Student: The target is a terpene synthase from the mite Leptotrombidium deliense, possibly just one domain of it. Its sequence is MSRVPSLGEFLEYRHYTSGVDPSFNLIEIARNIFIPDSVAANVIFQRFTYLTGNIVALVNDIYSYEKEKSAGQINNLVNVMKHEYNICEQKAINKATDLVNDEIKKLLVVERIMPTFEGEMNETVQKYVDGCKTWITGNHDWGFKSGRYKVHLVQMFNNI

The starting design is a 63-residue minibinder: MTKREIGIELVRRFRELEAAGASQSVLNQYLDAITDAAQALLESPDPAERAAVEELRELLNQN

Predicted starting complex, target first:
Amino acid sequence: MSRVPSLGEFLEYRHYTSGVDPSFNLIEIARNIFIPDSVAANVIFQRFTYLTGNIVALVNDIYSYEKEKSAGQINNLVNVMKHEYNICEQKAINKATDLVNDEIKKLLVVERIMPTFEGEMNETVQKYVDGCKTWITGNHDWGFKSGRYKVHLVQMFNNI
Amino acid sequence: MTKREIGIELVRRFRELEAAGASQSVLNQYLDAITDAAQALLESPDPAERAAVEELRELLNQN
Repeated sequence: MSRVPSLGEFLEYRHYTSGVDPSFNLIEIARNIFIPDSVAANVIFQRFTYLTGNIVALVNDIYSYEKEKSAGQINNLVNVMKHEYNICEQKAINKATDLVNDEIKKLLVVERIMPTFEGEMNETVQKYVDGCKTWITGNHDWGFKSGRYKVHLVQMFNNI
Repeated sequence: MTKREIGIELVRRFRELEAAGASQSVLNQYLDAITDAAQALLESPDPAERAAVEELRELLNQN
């Protein structure tokens, strides 16, 4: 029987367990862009991509919590928060939402310090960044969110 | 040290550690700290501090 991980342990591995990495290829295809190797190697670009994937995975955890709980899944941010802080379900959802909002703020800071790449590369990067932001905020409707819990995401994506 | 000076020092140290082949775990800690420093500058009520975030971006862009 698996046990509930600590919050730190959960966050370290969530990116890899979520299956989000193949979806970045879909952003490139859908936006008709190709990320050059020099851009892909840039540490700030890598940081932006990493944060995007973490945010998507954690948002999915919040929206899917009730379904995953009823299926007995323990590797969910809300469940990890409940056990880490010994708190009730609603407080855990609130803490999980706060964590996701903090990550979104970090993402926007990382975007602000992203280098300006030369020529067409910069236009390609801007399209990629917009695609990542849309992935986080677009296409979600209340059907993918928990119907019982309000999720108050940061309005910093107003420009998407 | 001012918020600006802290941010610049973090980027400078990050570049030194990167060149020295530091572990990804160490590099990630510095990238997190740089992100926090940039956030603190952007959130400052002082316009000069908000503008200083551009210096961090420029330093990160130097190869």

Where does it sit?

Tutor: Mainly on two helical stretches of the target, one carrying Val43, Ile44 and Arg47, the other running from Lys105 to Ile113, plus the loop that follows. The binder meets them mostly with its second and third helices. All structures and binding effects here are computed, not measured.

Student: Which way do A38H and Q39E together shift affinity?

Tutor: Sharply downward, by prediction. Binder Ala38 grazes target Val109 and Ile113, and Gln39 rests against Val109. The variant has no reliable pose. Histidine may be too bulky there, but the pair cannot separate the causes.

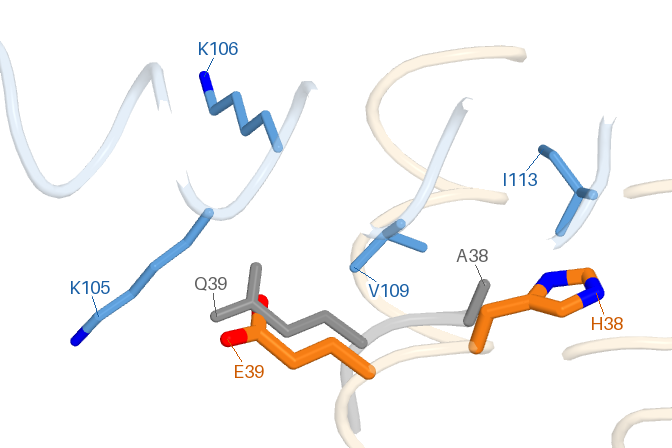
A38H and Q39E near target Lys105, Lys106, Val109 and Ile113, with old side chains gray, new ones orange and target residues blue. Dashes in these pictures mark polar contacts in a single prediction; the text goes by what most predictions agree on, which may be fewer bonds.

Student: Is N28G with R57Y worth it?

Tutor: Probably not; binding is predicted to fall steeply. Binder Asn28 only brushes target Arg47, while Arg57 lies against Ile113 and Met114 and hydrogen-bonds to Thr116 and the Met114 backbone. No dependable pose emerges. Glycine could loosen the helix, or tyrosine could fit the loop poorly.

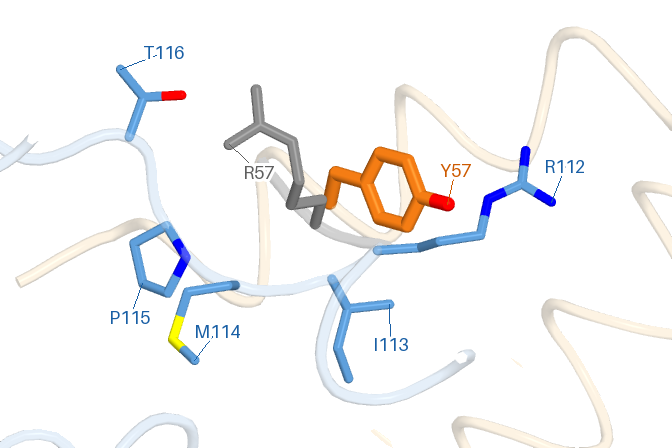
R57Y beside target residues Arg112 through Thr116.

Student: How would you categorise N28Q with L60M?

Tutor: Affinity-reducing, in the model. Binder Gln28 gains a hydrogen bond to the target's Val43 backbone, but Met60 touches only Ile44, where leucine also covered Ile113. Thinner hydrophobic coverage may outweigh the new bond.

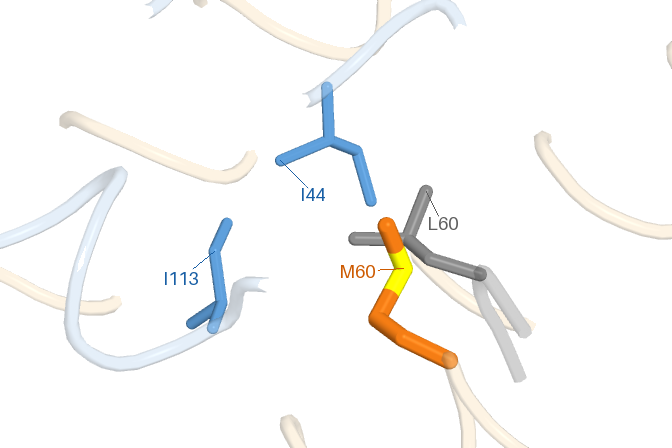
L60M with target Ile44 and Ile113.

Student: Where do L42D and R57K send affinity?

Tutor: Down, most likely. Binder Asp42 trades leucine's packing on target Val109 and Arg112 for a salt bridge to Arg112. Lys57 still touches Ile113 but loses arginine's hydrogen bonds to the loop. Either change could be responsible.

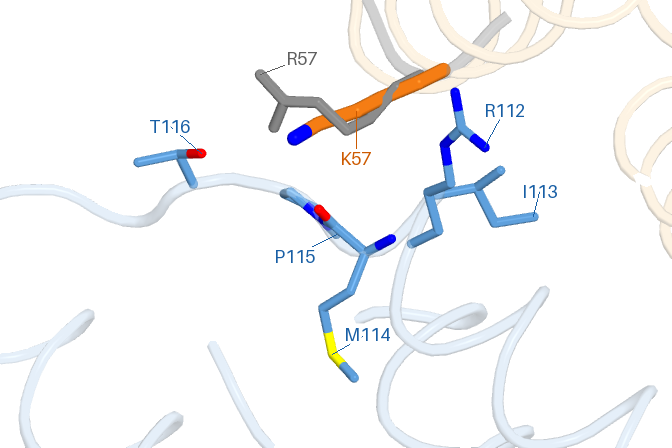
R57K beside target residues Arg112 through Thr116.

Student: Would S25E with R57H pay off?

Tutor: Probably, yes. A gain in binding is predicted, and this variant becomes the parent, the design that further substitutions build on. Binder position 25 has no stable contact either way. His57 keeps target Ile113 and the Met114 backbone bond, though not the Thr116 bond. Being mostly uncharged, it plausibly relieves arginine's repulsion with Arg112. Elsewhere, binder Leu31 settles against Ile44 and Arg47, Gln24 bonds to Gln46, and Leu42 loosens its hold.

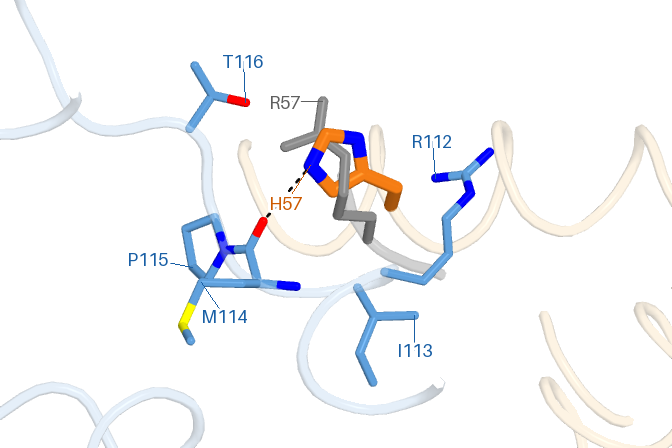
R57H beside target residues Arg112 through Thr116.

Student: What category fits L27H with L42M?

Tutor: Strongly affinity-reducing, as predicted. Binder Met42 sits more firmly on target Val109 and Arg112 than leucine does, but His27 gives up a light touch on Val43, and the bond from binder Gln24 to Gln46 disappears. These contacts hardly account for so large a drop.

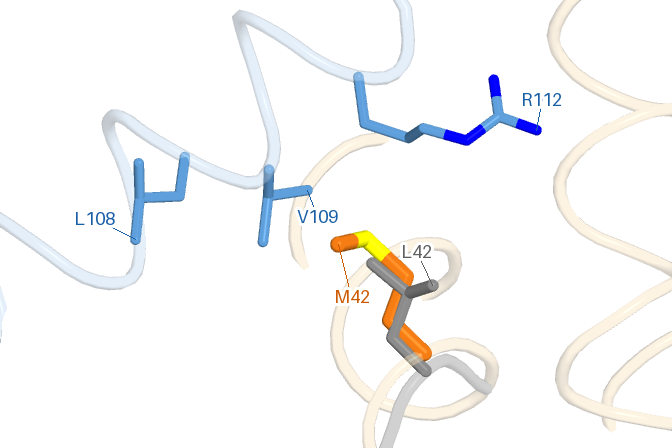
L42M with target Leu108, Val109 and Arg112.

Student: In which direction does E43Q move affinity?

Tutor: Downward; affinity likely drops. Binder Glu43 just reaches target Lys105, and glutamine makes no lasting contact. Opposite charges attract at a distance, so even this peripheral acid probably helps.

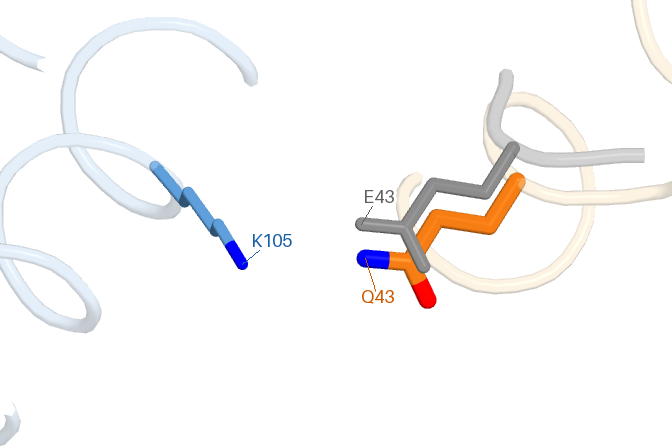
E43Q with target Lys105.

Student: Are N28Y and N61P worth making?

Tutor: Probably not; a large loss of binding is expected. Binder Tyr28 adds packing on target Val43 and Gln46 and a hydrogen bond to Gln46. Pro61, however, loses asparagine's bond to the Thr116 backbone and only skims Pro115. Binder Gln62 picks up that backbone bond, but proline may distort the end of the helix.

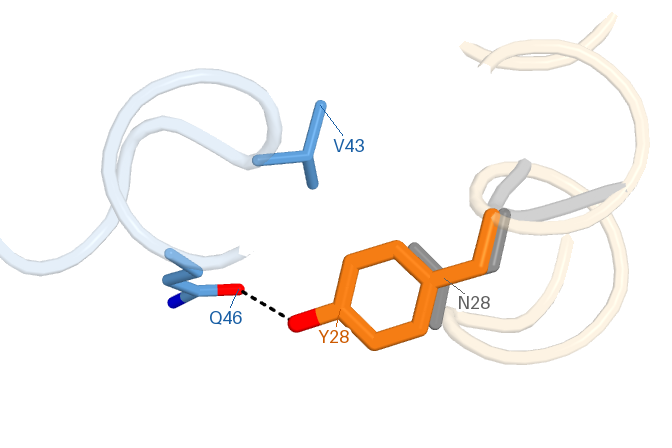
N28Y with target Val43 and Gln46.

Student: How do you classify Q39F with E54Y?

Tutor: Heavily affinity-reducing, by prediction. In the parent, Gln39 lies on target Val109 and Glu54 forms a salt bridge with Arg112. The variant cannot be placed with confidence. Tyrosine cannot supply that charge pairing, and either ring might crowd the interface.

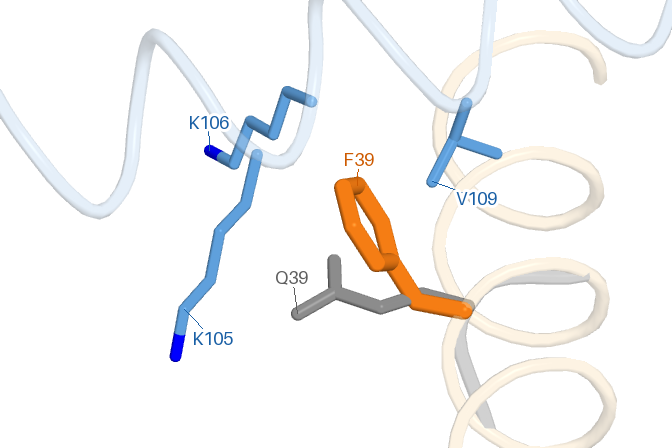
Q39F near target Lys105, Lys106 and Val109, with the variant overlaid on the parent's pose.

Student: Which way does Q24A push affinity?

Tutor: Upward; affinity likely rises a great deal, and this is the new parent. Binder Ala24 abandons glutamine's hydrogen bond to target Gln46. Meanwhile, binder Asn28 gains a bond to Arg47, and Asn61 slips off Pro115. Alanine favors helices and may let the binder seat better, but the contacts alone do not explain the size of the gain.

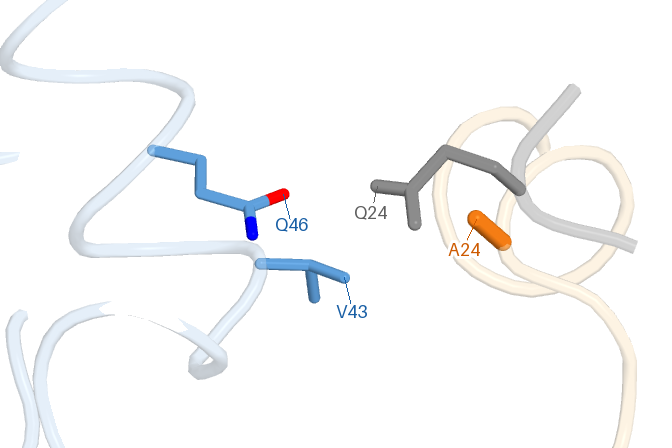
Q24A with target Val43 and Gln46.

Student: Is Q39E worthwhile on its own?

Tutor: Not for binding; little change is expected, so the parent stays. Binder Glu39 keeps the contact with target Val109, and both it and Glu43 form salt bridges with Lys105. Exposed ion pairs often barely repay the cost of shedding water. This also points to A38H as the likelier problem in the first variant, although the parent differs.

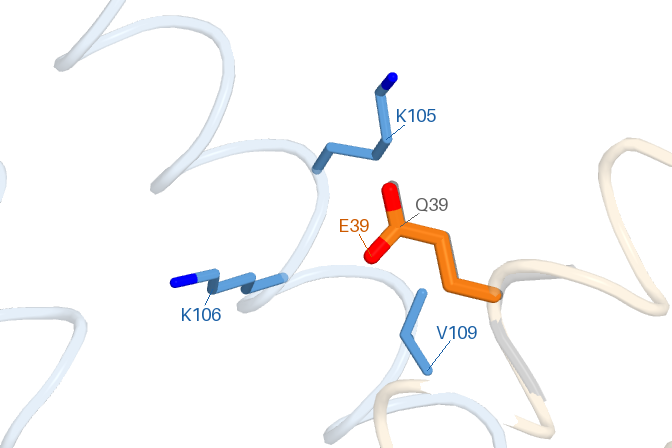
Q39E with target Lys105, Lys106 and Val109.

Student: How would you categorise D32E with V53D?

Tutor: Severely affinity-reducing, in the model. In the parent, Asp32 pairs with target Arg47 and Val53 leans on Arg112. The variant yields no trustworthy pose. The longer glutamate may misalign the salt bridge, or aspartate may suit valine's nonpolar contact badly.

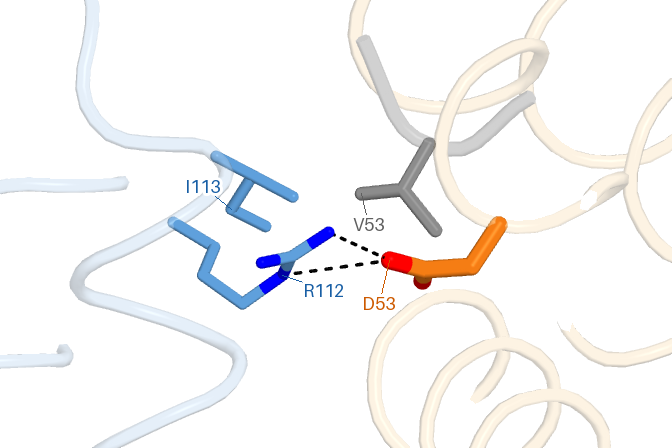
V53D with target Arg112 and Ile113.

Student: What does L31I do to affinity?

Tutor: It likely lowers it. Binder Ile31 keeps target Ile44 and Arg47 and adds Val43, and packing also appears at binder Thr35 and Asn61. But the bond from binder Asn28 to Arg47 goes. Isoleucine branches close to the backbone and may nudge the helix out of its preferred seat.

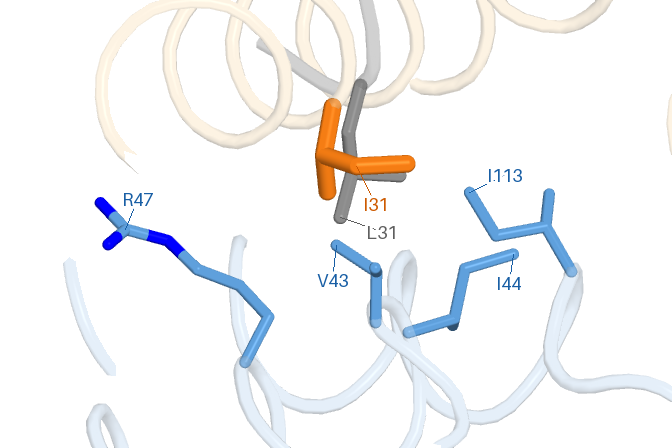
L31I with target Val43, Ile44, Arg47 and Ile113.

Student: Is L60V with N61Q a worthwhile change?

Tutor: Probably not; binding is predicted to fall a long way. Binder Val60 keeps target Ile44 but exchanges Ile113 for Pro115. Gln61 adds Pro115 packing and a further bond to Thr116. Farther off, binder Phe14 leaves Val43 and Asn28 releases Arg47. As with methionine, losing Ile113 at position 60 is a suspect, though neither substitution appears alone.

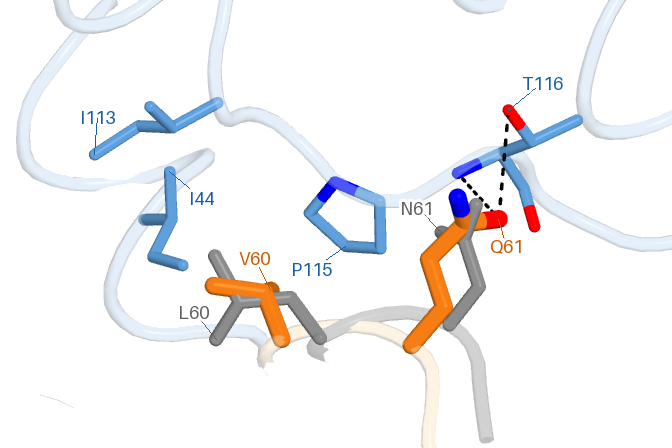
L60V and N61Q with target Ile44, Ile113, Pro115 and Thr116.

Student: Where would you class T35I with N61S?

Tutor: Affinity-enhancing, by prediction, so both are carried forward. Binder Thr35 touches target Val109, whereas Ile35 also reaches Val110 and Arg47. Replacing a hydroxyl with a larger nonpolar group plausibly suits those valines. Ser61 keeps the Thr116 backbone bond and nestles against that residue. The two share the credit.

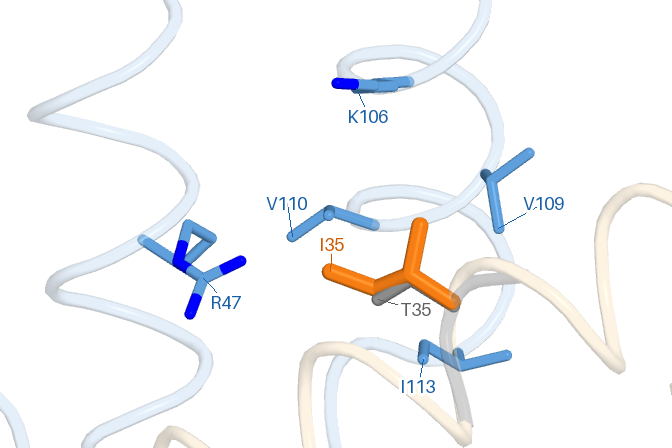
T35I with target Arg47, Lys106, Val109, Val110 and Ile113.

Student: Which way do L31Q and N63Y take affinity?

Tutor: Far downward, most likely. Binder Gln31 bonds to the target's Val43 backbone but loses leucine's contact with Ile44, and Tyr63 loses asparagine's bond to Glu118. Binder Leu27 and Asn28 also let go of Val43 and Arg47, respectively. A polar group may sit poorly in this hydrophobic patch, though either substitution could contribute.

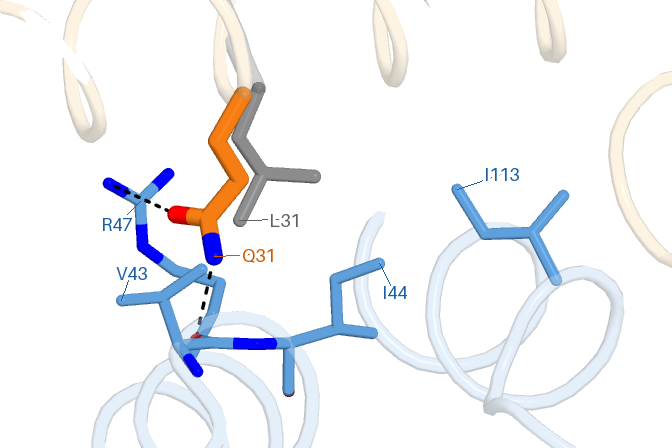
L31Q with target Val43, Ile44, Arg47 and Ile113.

Student: Which design comes out best overall?

Tutor: The one carrying Q24A, S25E, T35I, R57H and N61S. It is predicted to bind far better than the start, with a confidently modelled interface. Its sequence is MTKREIGIELVRRFRELEAAGASAEVLNQYLDAIIDAAQALLESPDPAERAAVEELHELLSQN

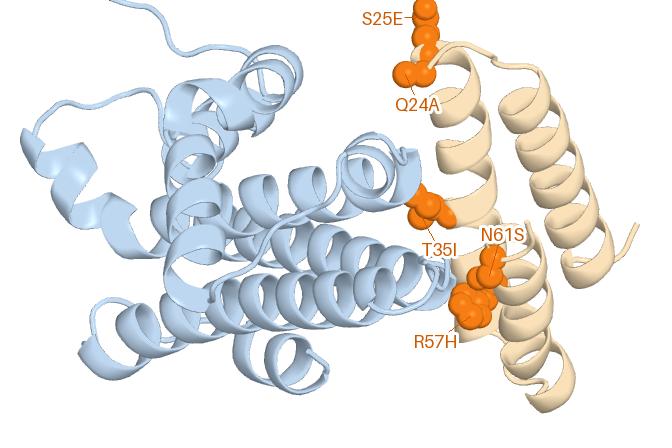
The final complex, with the target pale blue, the binder pale orange and side chains that differ from the start as orange spheres.

Student: What does this target want from a binder?

Tutor: The predictions favor a hydrophobic center: binder Leu31 against target Val43, Ile44 and Arg47, Ile35 against Val109 and Val110, and Leu60 across Ile44 and Ile113. Binder Phe14 and Leu27 cover Val43, while Leu42 and Val53 rest on Val109 and Arg112, respectively.

Around that center, they favor acids facing the target's positive charges: Asp32 at Arg47, Glu54 at Arg112 and Glu43 near Lys105. Binder Asn28 also bonds to Arg47. Along the target's loop, they favor compact polar side chains, with His57 bonding to the Met114 backbone and Thr116, Ser61 to the Thr116 backbone, and Asn63 to Glu118. Binder position 24 does better with alanine than glutamine, and position 39 accepts glutamine or glutamate.

They disfavor replacing Leu31, even with isoleucine, and neutralising Glu43. On the weaker evidence of paired substitutions, they also argue against bulk at 38, replacing Leu60, aspartate at 42 or 53, tyrosine at 54 or 57, and proline at 61. Extra hydrogen bonds and salt bridges do not by themselves improve predicted binding here.